Scientist: The target is the stress-response A/B barrel domain-containing protein from Thermothelomyces, with this sequence: MPVLQRDTLFKLAGGNKQDRDRLIEAYQVLAREARKDGKPYIADVEVRPLLDHKASQGYTLRARTSFASAEDMRYFDSECPAHKALKERVMSLGSVLAPPLVLVTELEESV

The starting minibinder is: MSRDERLLEELIERLEEIFERFRRELEESSIEEYERRLRRAHRRVVRVYFEIVEEMEEESEFIPEATREFERQIRRLRRIYREFRRRR

The predicted pose of the binder on its target:
Amino acid sequence: MPVLQRDTLFKLAGGNKQDRDRLIEAYQVLAREARKDGKPYIADVEVRPLLDHKASQGYTLRARTSFASAEDMRYFDSECPAHKALKERVMSLGSVLAPPLVLVTELEESV
Amino acid sequence: MSRDERLLEELIERLEEIFERFRRELEESSIEEYERRLRRAHRRVVRVYFEIVEEMEEESEFIPEATREFERQIRRLRRIYREFRRRR
């Protein structure tokens, strides 16, 4: 099965470090708490502020979650209680300017 | 009318209600409260969007329009916020 990488890009109103830090913390909680069948299943969680750039179109934070399979990503998307809690944290932010942009790429190691 | 088209119409209606509620709240509030009111209106928009879009088919042809309506409403909220601030 391919390795999947799910990037979520957030566009937060400029200068709102509090909402940014809350979101970073929410992803740290996700990394610790997410379980499938009682076991950790998210292969990697990385969250980084985005530096200002003319071509960034206002996105301010990138959160990256990686999965060993499409089934694990489907579970993340639909079932995971830790992800549902993260979504509630996102919905409590007061500075979101656009829906989060989700980008998924398939990672293959070929010869 | 498809189910997802009905969901889009519900989104538009609920976003308009959020805007009108926000406008009324600004009319009744001191300028010191404006930012708190704006943040609350933002949260309402985000919540309604997720609730509606999560009910749509994953590949729904209406999701791009739902995204545009989200962004349009956020721009309207911030515009009226700036207008009210200028008056004070």

Colleague: All the structures and binding outcomes here are computed predictions, and none is a measurement.

Scientist: What does F70Y, in the binder's third helix, do?

Colleague: It ranks worse, so F70 stays. The phenylalanine rests against target A98 and P99. Tyrosine keeps both, reaches L97 and hydrogen-bonds to the backbone of V96. Binder H42 also gains contacts, but V46 loses target V96, and E54 loses its salt bridge to target K87. Those losses may outweigh the gains.

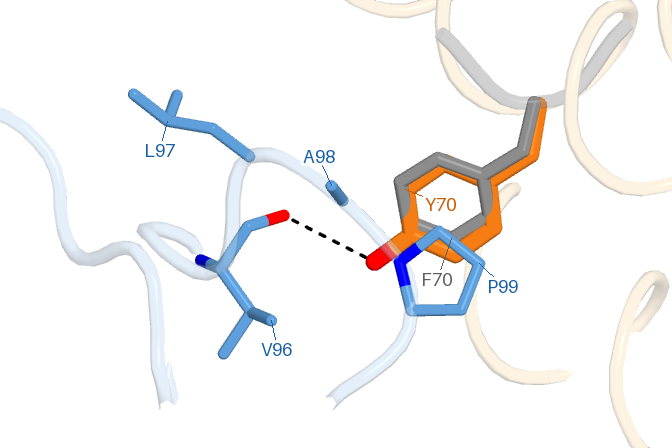
F70Y is shown with the old side chain in gray, the new one in orange, and target V96, L97, A98 and P99 in blue. The close-ups each come from a single predicted structure, whose polar contacts are dashed; the discussion ignores those that don't recur across predictions.

Scientist: And R39H, in the second helix?

Colleague: That variant is predicted to bind far worse and is dropped. R39 forms a salt bridge with target D19 and lies against G94, though it is also near the positive R22. With histidine, the binder cannot be placed reliably. A shorter, mostly neutral side chain probably cannot replace the pairing with D19.

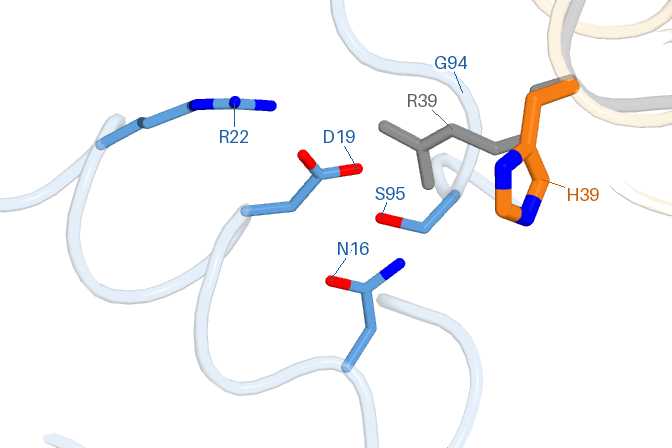
R39H is shown with target D19, R22 and G94.

Scientist: How does I74L fare in the third helix?

Colleague: It ranks far lower, so isoleucine remains. I74 makes a hydrophobic contact with target L97, while the leucine variant has no dependable bound structure. The two side chains are the same size, which suggests that the position of the branch matters.

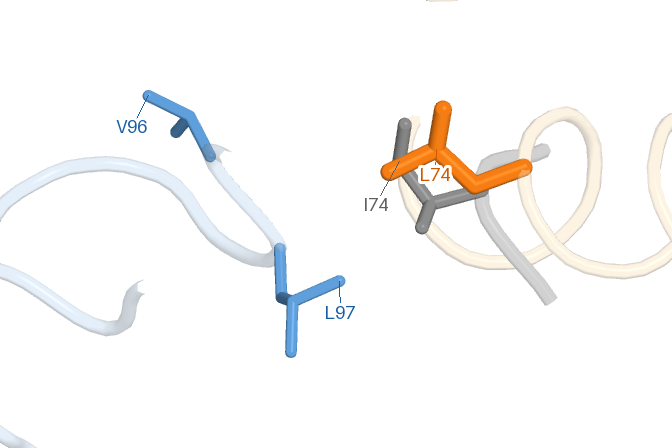
I74L is shown beside target V96 and L97.

Scientist: What about Y49W, in the second helix?

Colleague: It ranks better and becomes the parent sequence. Both tyrosine and tryptophan sit against target P99, so the contact partners alone do not explain the gain. Aromatic faces pack well on proline, and the broader indole ring may cover it more fully.

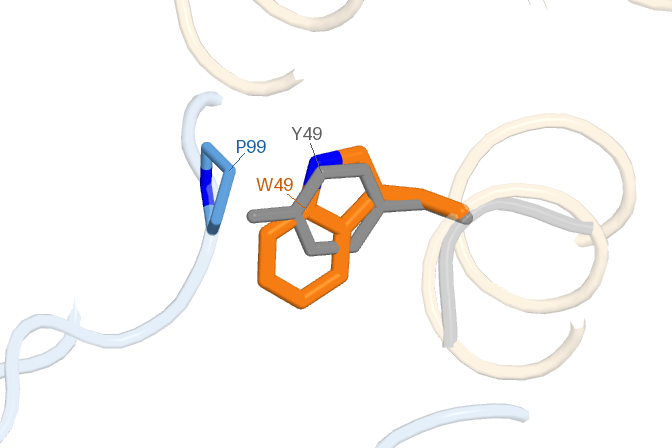
Y49W is shown beside target P99.

Scientist: With W49 in place, what does F70Y do?

Colleague: It ranks far worse and is not kept. In this parent sequence, F70 already touches target L97, A98 and P99. Tyrosine again adds a hydrogen bond to the V96 backbone, and binder H42 gains contacts with target G94 and V96. Binder V46 again loses V96, so making room for the hydroxyl may disturb neighbouring packing.

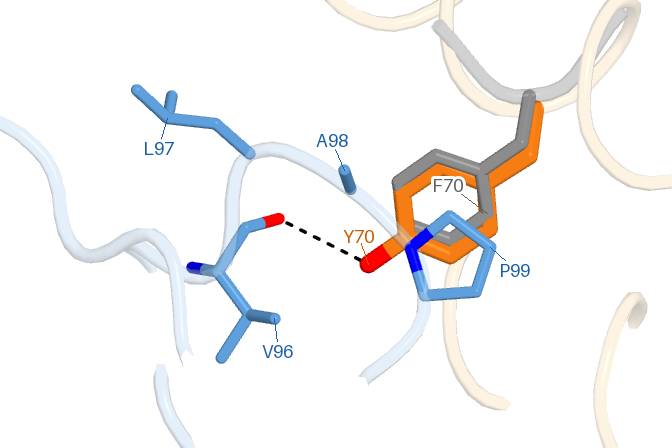
F70Y is shown with target V96, L97, A98 and P99.

Scientist: What happens with R39W?

Colleague: It is expected to hurt greatly, and R39 stays. The variant yields no trustworthy arrangement on the target. Tryptophan is bulky and uncharged, so giving up arginine's salt bridge with target D19 is a plausible cause, as with histidine.

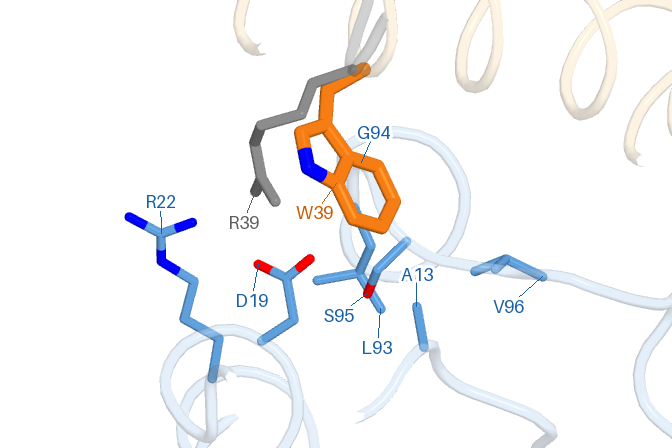
The R39W variant is laid onto the earlier design's pose, near target D19, R22 and G94.

Scientist: And F70S?

Colleague: It ranks far lower, so the parent sequence stands. Phenylalanine spans target L97, A98 and P99, whereas the serine variant's placement is uncertain. A small polar side chain would probably leave this nonpolar stretch of loop uncovered.

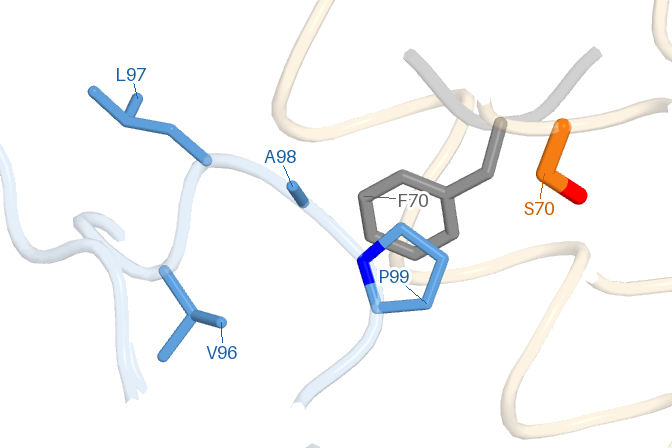
F70S is shown alongside target V96 through P99.

Scientist: How does I74L do now that the parent sequence carries W49?

Colleague: It is again predicted to bind far worse and is set aside. I74 still meets target L97, and leucine again gives no reliable complex. The apparent preference for isoleucine's shape holds with either tyrosine or tryptophan at binder position 49.

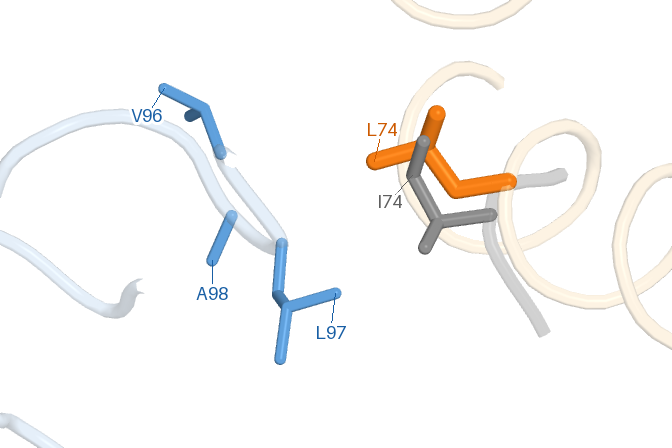
I74L is shown with target V96, L97 and A98.

Scientist: What does E71I do in the third helix?

Colleague: It ranks about the same, and E71 is retained. Glutamate and isoleucine both touch target A98. That contact seems not to need a charge, and a more hydrophobic side chain brings no evident benefit.

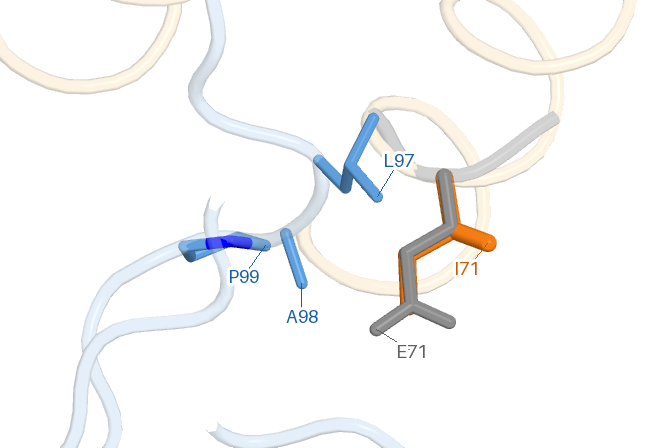
E71I is shown near target L97, A98 and P99.

Scientist: What about W49F?

Colleague: That variant ranks far worse, so W49 stays. Tryptophan lies against target P99, but with phenylalanine the binding arrangement is unresolved. An aromatic ring alone appears insufficient. Tryptophan and the original tyrosine are both larger and carry a polar group, and either feature might matter.

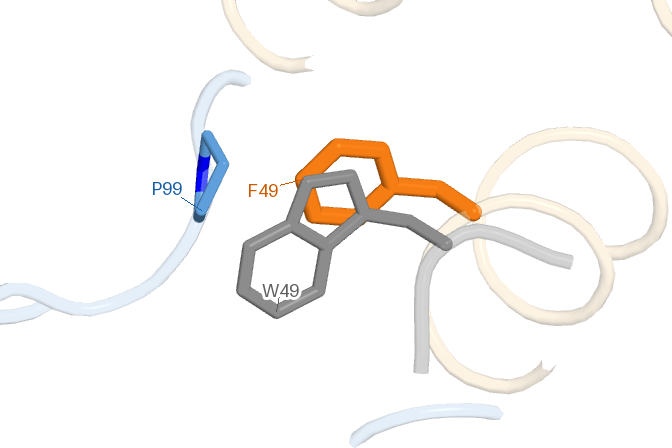
W49F is shown next to target P99.

Scientist: And R47M, in the second helix?

Colleague: It is expected to hurt and is not carried forward. R47 both touches target M91 and forms a salt bridge with E88. Methionine preserves the M91 contact but has no charge to offer E88, which suggests that the salt bridge contributes.

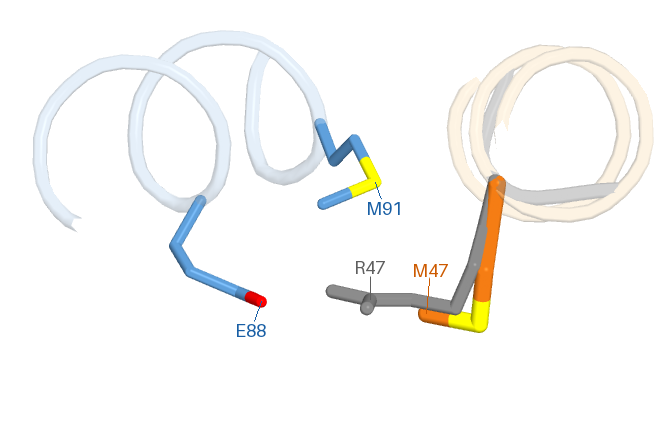
R47M is shown with target E88 and M91.

Scientist: How does F70M compare with the parent sequence?

Colleague: It ranks lower, so F70 remains. Methionine keeps target A98 and P99 but loses L97. Binder H42 gains a hydrogen bond to the backbone of target G94, and binder E71 reaches P99, but these apparently do not compensate. A flat, nonpolar ring may fit this loop better than a flexible chain.

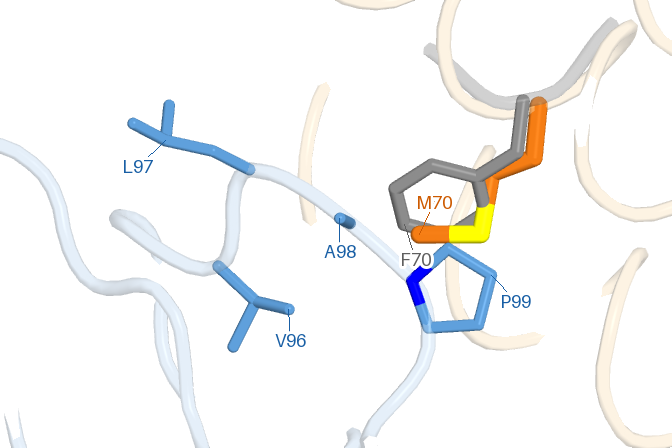
F70M is shown beside target V96, L97, A98 and P99.

Scientist: What does R43H do in the second helix?

Colleague: It is predicted to bind far worse, and R43 is kept. The arginine lies along target S92 and L93 without a salt bridge, and the histidine variant cannot be positioned with confidence. Arginine's long, flexible chain may provide a reach that the compact ring lacks.

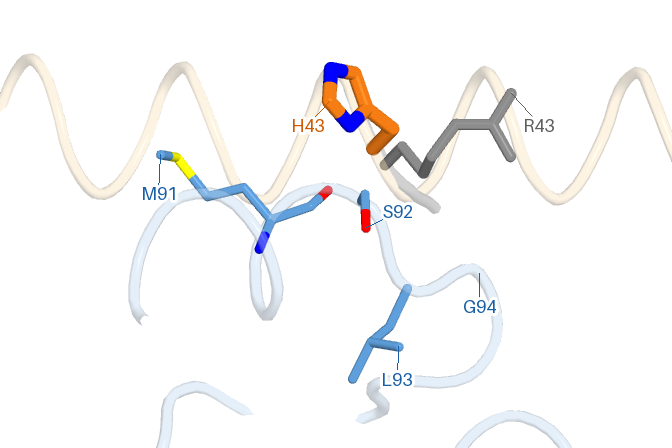
R43H is shown with target M91, S92, L93 and G94.

Scientist: And T67A, in the third helix?

Colleague: It ranks higher and joins W49 in the parent sequence. Threonine rests on target P99, while alanine only grazes it. Elsewhere, binder V46 gains target V90, H42 loses its hydrogen bond to the backbone of target V96, and F50 loses target P100. The smaller side chain may let the binder settle differently, but these contacts do not clearly explain the gain.

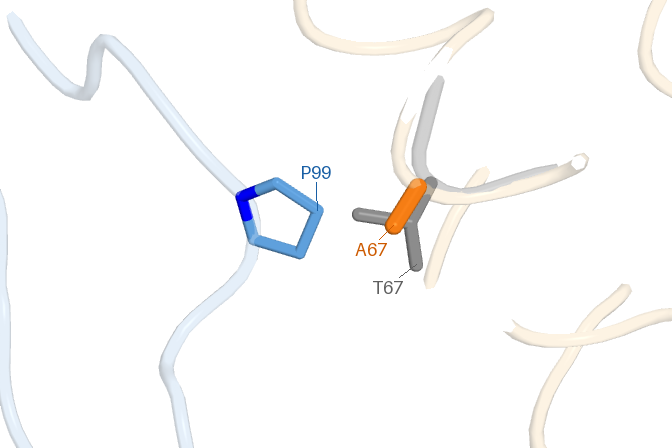
T67A is shown beside target P99.

Scientist: What happens with R39Y on that parent sequence?

Colleague: It ranks worse, so R39 stays. Tyrosine hydrogen-bonds to target D19, R22 and the G94 backbone, and lies against D19, L93 and G94. Binder H42 gains a hydrogen bond to that same backbone but loses target S95. Despite its added contacts, tyrosine gives up the D19 salt bridge, and the results for all three replacements suggest that this charge pair matters.

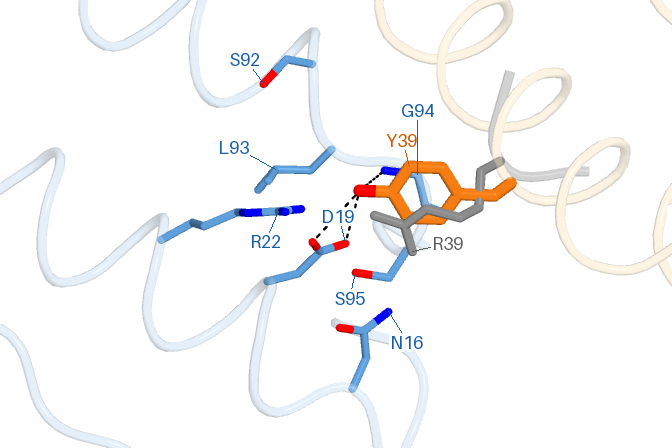
R39Y is shown with target D19, R22, L93 and G94.

Scientist: How does W49I fare?

Colleague: It is expected to hurt greatly, and W49 remains. The edit removes the ring that covers target P99, and no dependable bound structure emerges. As with phenylalanine, being hydrophobic seems not to be enough at this position.

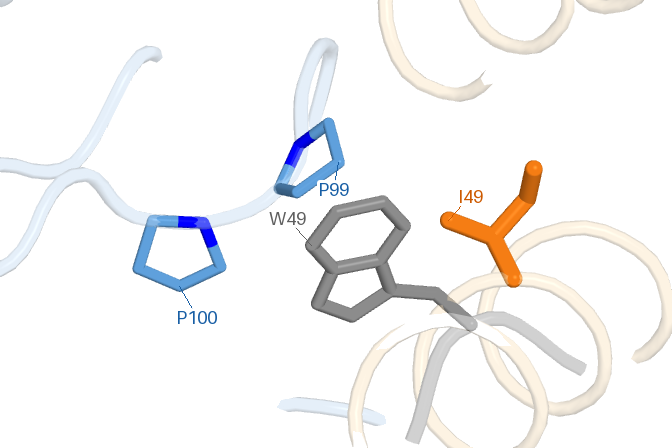
W49I is shown near target P99 and P100.

Scientist: Which design is best overall?

Colleague: The one carrying Y49W and T67A. It ranks far better than the start, and its interface is predicted with confidence. Its sequence is: MSRDERLLEELIERLEEIFERFRRELEESSIEEYERRLRRAHRRVVRVWFEIVEEMEEESEFIPEAAREFERQIRRLRRIYREFRRRR

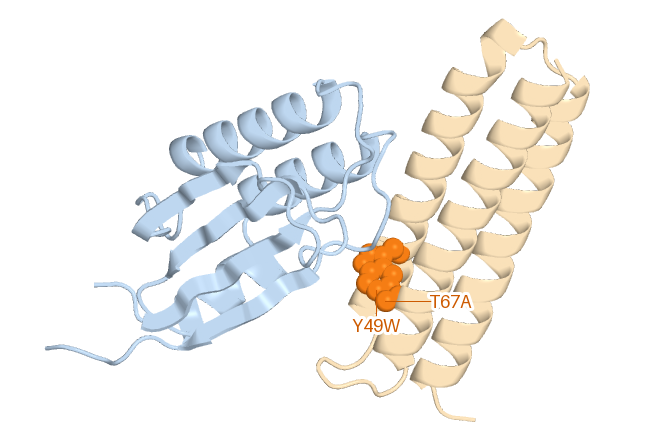
The whole final complex is shown with the target in pale blue, the binder in pale orange, and the side chains changed by Y49W and T67A as orange spheres.

Scientist: So what does this target want from a binder?

Colleague: The predictions favor closely fitted, largely nonpolar cover for the target loop from L97 to P99. On the binder, that means a broad tryptophan ring at 49 against P99, phenylalanine at 70 across L97, A98 and P99, and isoleucine at 74 against L97. Alanine is preferred to threonine at 67, while 71 accepts either glutamate or isoleucine.

Along the binder's second helix, they favor arginine at 39 and 47 to pair with target D19 and E88, and at 43 to reach target S92 and L93. Binder H42, V46, F50 and R78 add packing, and E54 pairs with target K87, but no variant tests alternatives there.

The predictions argue against removing the salt bridges at 39 and 47, putting histidine at 43, or shrinking 49 to phenylalanine or isoleucine. They also disfavor serine or methionine at 70, and even the conservative-looking I74L. Extra hydrogen bonds are no assurance of a better design, since tyrosine adds them at both 39 and 70 and ranks lower in both places.